A helix glutamate, cradled by the binder's CDR2 loop, is the most distinctive residue of this site on a DUF3052 domain-containing protein from Bacteroidota. The binder is a nanobody, and residues are numbered sequentially along each chain. All structures and effects here are computed rather than measured, and real binding may differ.

Target sequence: MQETIKKFKFKDKGIVLNAPDSLEDKFVELGFETSLHKEDKSKNTLVFINNQKEYLDFLTNSLERIEDDSVLWFGYPKGTSKIKTDINRDTIRTTGEEFGITTVTAVSINETWSALRFRPIDKVGKR

Starting nanobody: QVQLVESGGGMVQPGGSLRLSCAASGFEIEEYTMSWVRRAPGKGPEWVSTITPTLGLTSYADSVKGRFTISRDNAKNTLYLQMNSLKPEDTALYYCARRLYNWTGEALVHWGQGTQVTVSS

In silico complex, binder last:
């Protein structure tokens, strides 16, 4: 788990949202918080999404709680997992682009979960 | 110049219906995420509904889900809110808004002057 978390490139303690029960404890043991603060924007965020509804709800109502162009990851079920879902890597990217964000890289969390890193569309491809 | 002009408000009895319109100029509504926001007397802004540009994905506040429908007519450059089964708590000044992407917490960039909806017996 620690080696996997290093791949996220978090700059400080992160916030993990909606994690599977089996993973939440591991994140908490490593110092992650599990909810957004009302008064501060999050700079290091991993959001687990099981389906399109959870993803749209976050993008519509919670993305404003994320610091602009901070470290943002969405965790989602792998296509090879047994989890039935209406999302995949492609739909997660295209839905995010409706909200002005797009994918820049991916990591594997475990055999069941992958994560995609997002940035504002206008920041991707610039050096 | 970006402009948003809301219309279609009015007074209606509980259980009634209204359709709000938002005429946009200076930009194409099909290229932006568009939202309806309302402000009840003595309260701050409350998000009501959103429609996304290319895919037309819709989202609703829990308080209006199943009663309100957001839509758009790209040829007329107009956003709509169909409001059915209206309740007194829906009384508010309704605005349409054009959103930027949502990282800043100031995702809504432009507001019209709004249209008043009053639901009372």
């Amino acid at each position: 788990m620690q080696e996997t978390i290093k791949k996220f490139k978090f700059k400080d303690k992160g916030i993990v949202l909606n994690a599977p029960d089996s993973l939440e404890d591991k994140f908490v043991e490593l110092g992650f918080e599990t909810s957004l603060h009302k008064e501060d924007k999050s700079k290091n965020t991993l959001v687990f999404i099981n389906n399109q509804k959870e993803y749209l709800d976050f993008l519509t109502n919670s993305l404003e709680r994320i610091e602009d162009d901070s470290v943002l990851w969405f965790g989602y079920p792998k296509g090879t997992s047994k989890i039935k879902t209406d999302i995949n890597r492609d739909t997660i990217r295209t839905t995010g682009e409706e909200f002005g964000i797009t994918t820049v890289t991916a990591v594997s969390i475990n055999e069941t979960w992958s994560a995609l890193r997002f940035r504002p569309i206008d920041k991707v491809g610039k050096r | 110049q970006v402009q948003l002009v809301e219309s279609g408000g009015g007074m209606v009895q509980p259980g009634g219906s209204l359709r709000l319109s938002c005429a946009a100029s200076g930009f194409e509504i099909e290229e932006y995420t568009m939202s309806w926001v309302r402000r009840a007397p003595g309260k701050g802004p409350e998000w009501v509904s959103t429609i996304t540009p290319t895919l037309g994905l819709t989202s609703y506040a829990d308080s209006v889900k199943g009663r309100f429908t957001i839509s758009r007519d790209n040829a007329k450059n107009t956003l709509y809110l169909q409001m059915n089964s209206l309740k007194p708590e829906d009384t508010a000044l309704y605005y349409c808004a054009r959103r930027l992407y949502n990282w800043t917490g100031e995702a809504l960039v432009h507001w019209g002057q709004g249209t008043q909806v009053t639901v009372s017996s």

The glutamate, target E98, meets binder T52, P53, T54 and L55. Binder W47, S59 and R99 gather around target T60, while binder W103 lies among target L63, L72, I101, P120 and an acidic loop. Each variant is built on and compared with the reference, the best design so far.

## T104D

The predicted verdict on T104D is destabilizing for binding. Binder T104, in CDR3, only grazes target D68, and with aspartate there the nanobody cannot be placed reliably. Repulsion between the neighbouring carboxylates is a plausible cause. The starting design remains the reference.

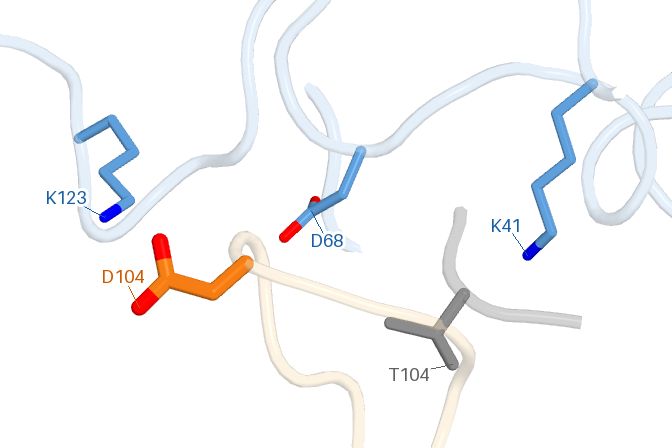
T104D laid onto the earlier pose near target K41, D68 and K123, with the old side chain gray, the new one orange and target residues blue. Only one of the repeated predictions is pictured each time, with dashes for its possible hydrogen bonds; only those that persist from model to model count as bonds in the text.

## L55H

The predicted affinity of the L55H variant comes out far behind the reference. In CDR2, L55 rests against target T94 and E98 and hydrogen-bonds to E98 through its backbone. The variant has no dependable binding geometry. A flat, polar ring probably substitutes poorly for leucine against the carbon atoms of these helix side chains.

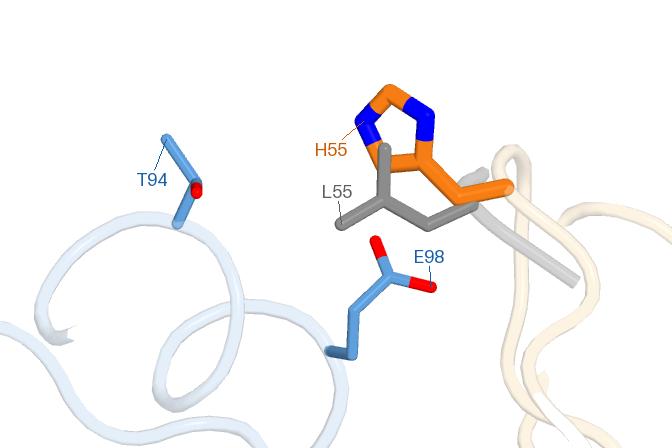
L55H laid onto the earlier pose, with target T94 and E98.

## Y101R

With Y101R, predicted binding goes up. The CDR3 tyrosine lies against target F99 and G100, whereas arginine only brushes them, and binder N102 loses its contact with target E64. These contacts do not explain the gain, although a positive charge may suit so acidic a site. This variant becomes the reference.

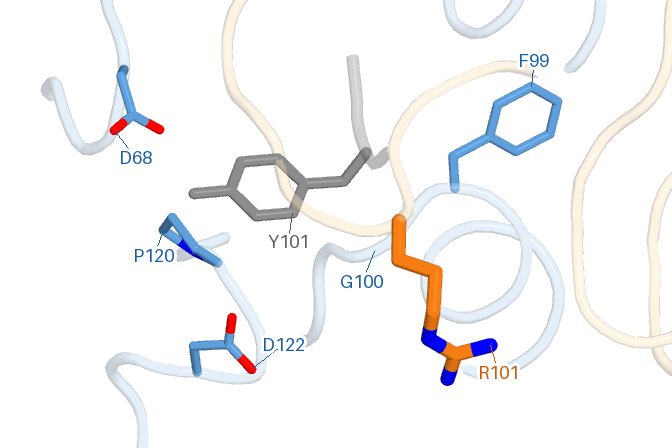
Y101R with target D68, F99, G100, P120 and D122.

## R99W+W103H

If R99W+W103H is introduced into CDR3, binding is expected to weaken sharply. In the reference, binder R99 hydrogen-bonds to the backbone of target T60. Binder W103 bonds to the backbone of target I66 and nestles among L63, the I66 to D69 loop, L72, I101, R119 and P120. The variant gives no trustworthy complex, and it cannot by itself show how the loss divides between the replacements.

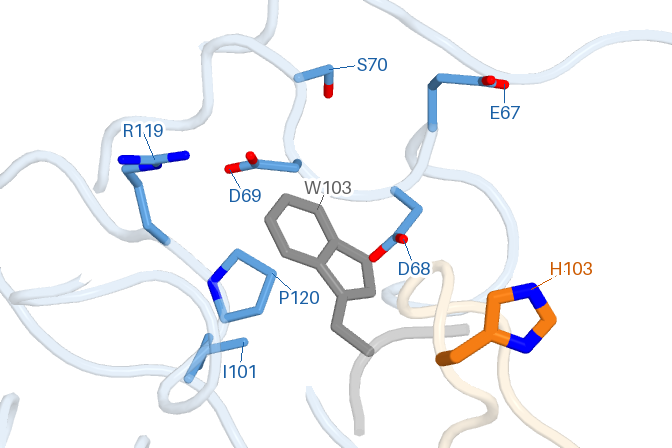
W103H laid onto the earlier pose, with target E67, D68, D69, I101, R119 and P120.

## T52R

T52R yields a much looser binder in the prediction. Binder T52, in CDR2, hydrogen-bonds to target E98 and sits snugly against E98 and F99. With arginine, the nanobody's position becomes uncertain. Its charge complements the glutamate, but the long side chain probably lacks room where threonine fits.

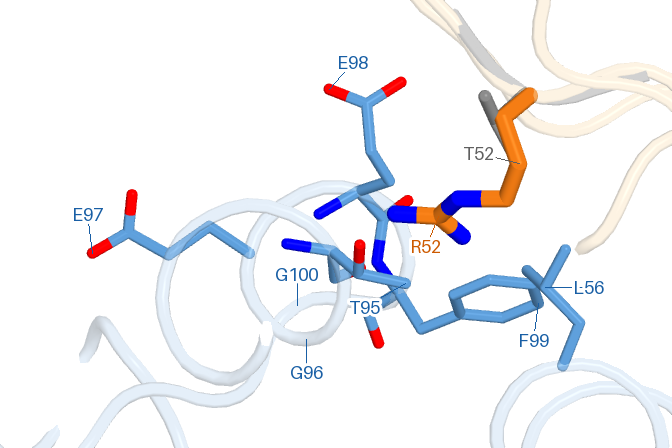
T52R laid onto the earlier pose, with target L56 and T95 through G100.

## W103S

W103S is computed to be strongly destabilizing for binding, and no reliable complex emerges. Serine is probably too short to cover target L63, L72, I101 and P120 or to reach the I66 backbone as tryptophan does. Losing the indole is thus enough for a large setback even with binder R99 intact.

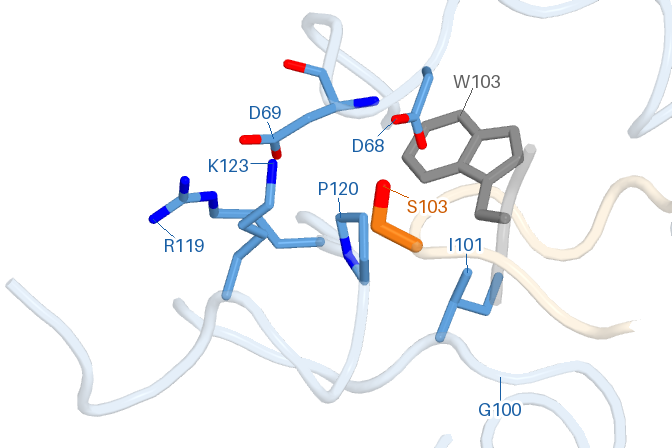
W103S laid onto the earlier pose, with target D68, D69, I101, R119 and P120.

## R99V

Set against the reference, R99V falls far behind in modelled affinity. Valine's side chain cannot donate arginine's hydrogen bond to the target T60 backbone, and the variant has no well-defined placement. The position appears to need reach, a polar tip, or both.

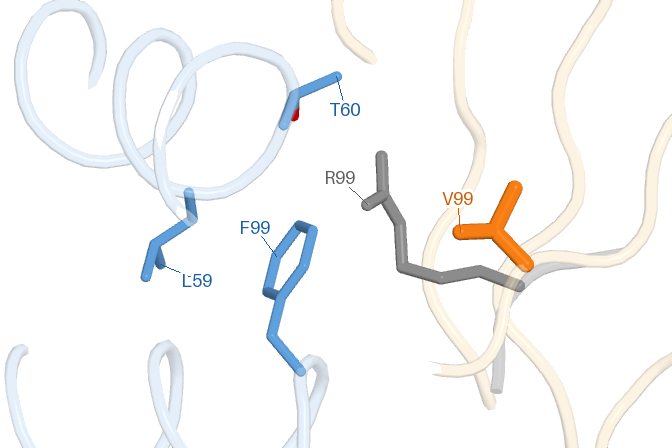
R99V laid onto the earlier pose, with target L59, T60 and F99.

## P53R

For P53R, computed binding goes down. The CDR2 proline leans on target E98. Arginine instead hydrogen-bonds to the backbone of target E97 and, through its own backbone, to E98, while binder R101 gains a backbone-to-backbone bond with target G100. The added bonds do not account for the decline. Proline's rigidity may be worth more to this loop than they are.

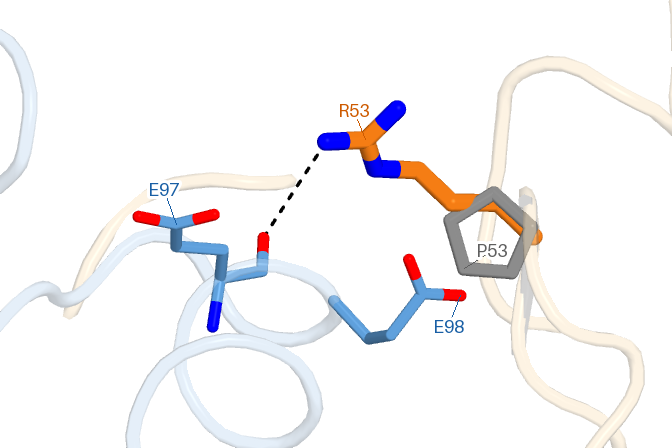
P53R with target E97 and E98.

## G105H

If G105H is introduced, binding is predicted to stay about the same. Binder G105, in CDR3, skims target E64, and histidine finds no lasting partner on the target. The position seems to accept the ring without profiting from it, and the reference keeps glycine.

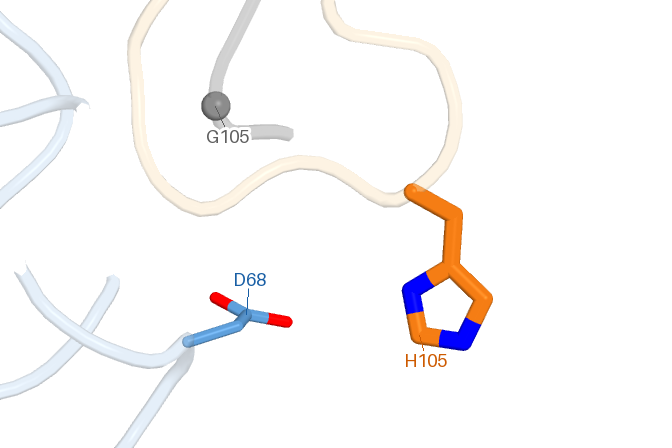
G105H near target D68, with the old binder laid onto the new pose.

## L57F

L57F is expected to yield a far looser binder. In CDR2, L57 fits against target L56 and T95, spanning two helices, whereas the phenylalanine variant cannot be positioned with confidence. Both side chains are hydrophobic, so the likely problem is the size and shape of the rigid ring.

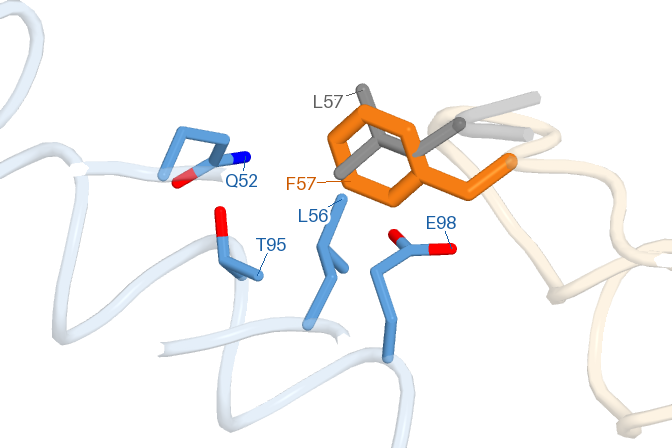
L57F with target Q52, L56, T95 and E98.

## A107V

The predicted verdict on A107V is strongly destabilizing for binding. Binder A107, in CDR3, makes only glancing contact with target E64, yet valine leaves the complex ill defined. So slight a contact does not explain the loss. A branched side chain may disturb the shape of CDR3 itself.

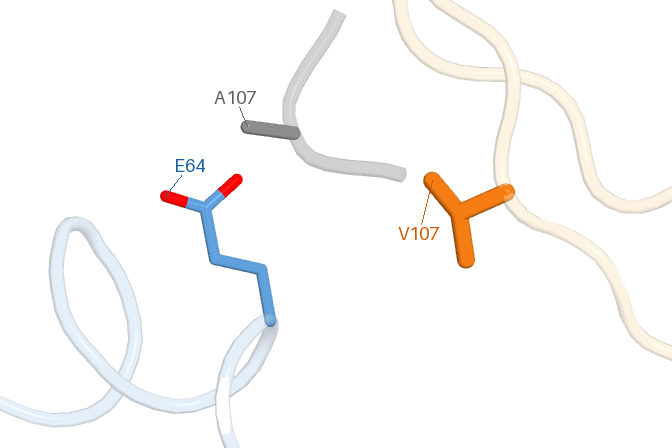
A107V laid onto the earlier pose, with target E64.

## R99M

The computed affinity of R99M comes out far behind the reference, with no dependable arrangement on the target. Methionine is long and flexible, but it lacks arginine's charge and cannot donate a hydrogen bond to the target T60 backbone. Taken with valine, this suggests that binder position 99 depends on the guanidinium group.

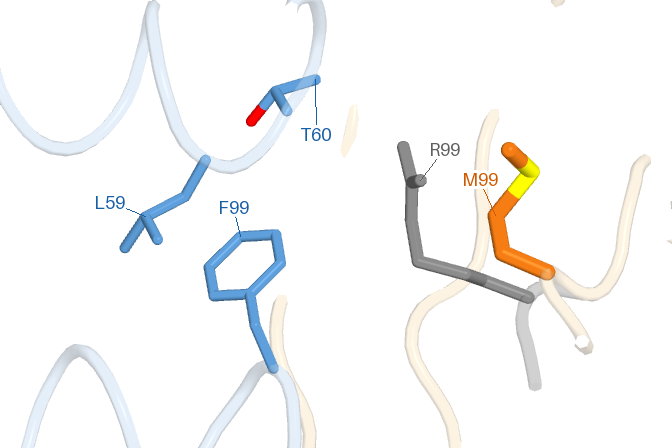
R99M laid onto the earlier pose, with target L59, T60 and F99.

## T33I

With T33I, predicted binding goes up by a wide margin. The CDR1 threonine hydrogen-bonds to the backbone of target E98, and isoleucine trades that bond for contact with target F99. Binder R101 now bonds to the E98 backbone and also settles against F99. The gain plausibly comes from covering the aromatic ring while the backbone keeps a polar partner. The reference now carries T33I+Y101R.

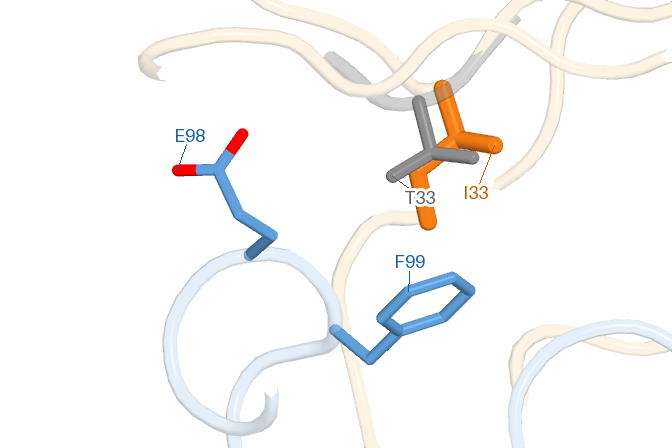
T33I with target E98 and F99.

## T104S+E106S

If T104S+E106S is introduced into CDR3, binding is expected to improve. Binder S104 sits against target D68, which threonine only grazes along with K41. Binder S106, like the glutamate before it, hardly reaches target E64. Elsewhere, binder T54 loses a hydrogen bond to target E98.

A small, neutral residue at 104 may approach D68 more easily, and removing the charge at 106 may ease repulsion from E64, but neither replacement is tested alone. Both are carried into the reference.

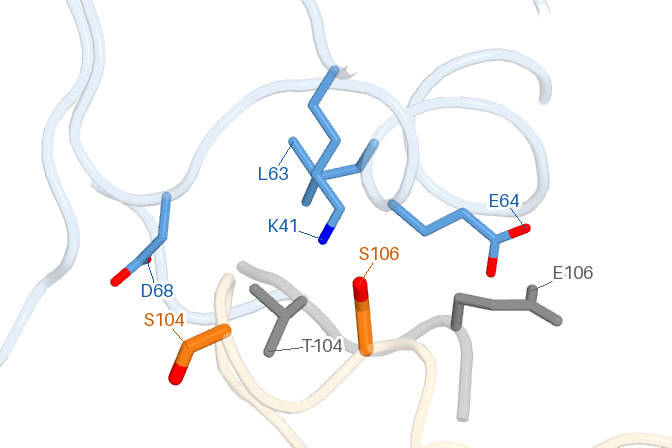
T104S+E106S with target K41, L63, E64 and D68.

## W103Y

W103Y yields a looser binder in the model. Tyrosine keeps much of tryptophan's footprint, including target L63, L72, I101 and P120, but loses contact with E67 and R119 and the hydrogen bond to the I66 backbone. Binder R101 also loses its bond to the target E98 backbone and its close fit against F99. The smaller aromatic appears to be only a partial substitute, so tryptophan stays.

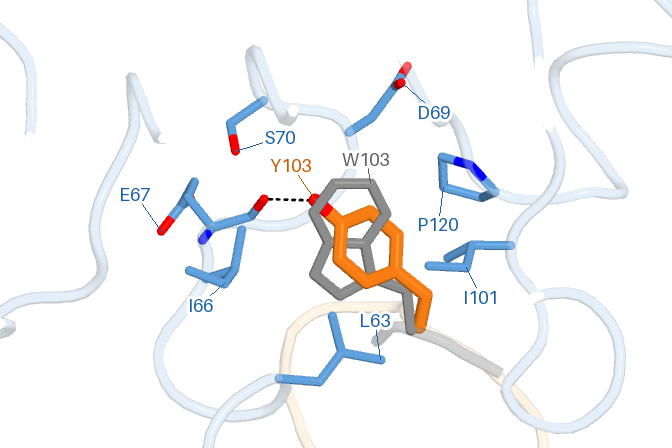
W103Y with target L63, I66, E67, D69, S70, I101 and P120.

## What the target wants

The best design is T33I+Y101R+T104S+E106S, predicted to bind far better than the start, with a confidently modelled interface.

Final nanobody: QVQLVESGGGMVQPGGSLRLSCAASGFEIEEYIMSWVRRAPGKGPEWVSTITPTLGLTSYADSVKGRFTISRDNAKNTLYLQMNSLKPEDTALYYCARRLRNWSGSALVHWGQGTQVTVSS

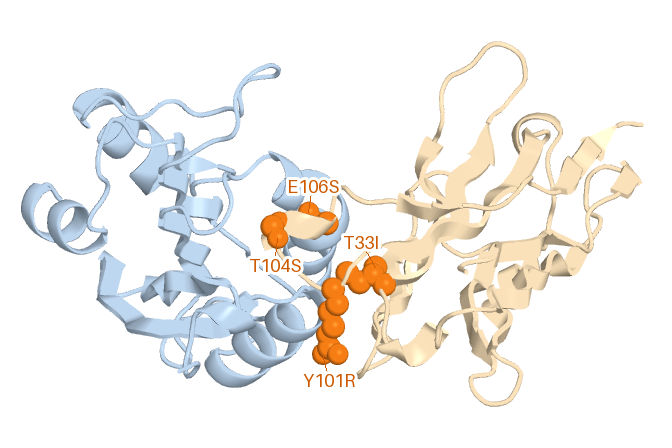
The whole final complex, with the target pale blue, the binder pale orange and side chains that differ from the start as orange spheres.

The predictions favor tryptophan at binder 103, covering the hydrophobic patch and bonding to the target I66 backbone, and arginine at binder 99, reaching the target T60 backbone. Along the helix bearing target E98, they favor a closely fitted CDR2, with compact, polar T52, rigid P53 and leucines at 55 and 57.

Target F99 is best served by hydrophobic I33 alongside binder R101, which in the final model also forms a salt bridge with target E98. Small, neutral serines are favored as a pair at binder 104 and 106. The framework contributes W47 against target T60 and N61, and a salt bridge from D62 to target K53, though neither position is varied.

The predictions argue against an acidic residue beside target D68, extra bulk at binder 52, 57 or 107, histidine at 55, a nonpolar side chain at 99 and a smaller one at 103. Arginine is no general answer to this acidic surface, since it is favored at binder 101 but disfavored at 52 and 53.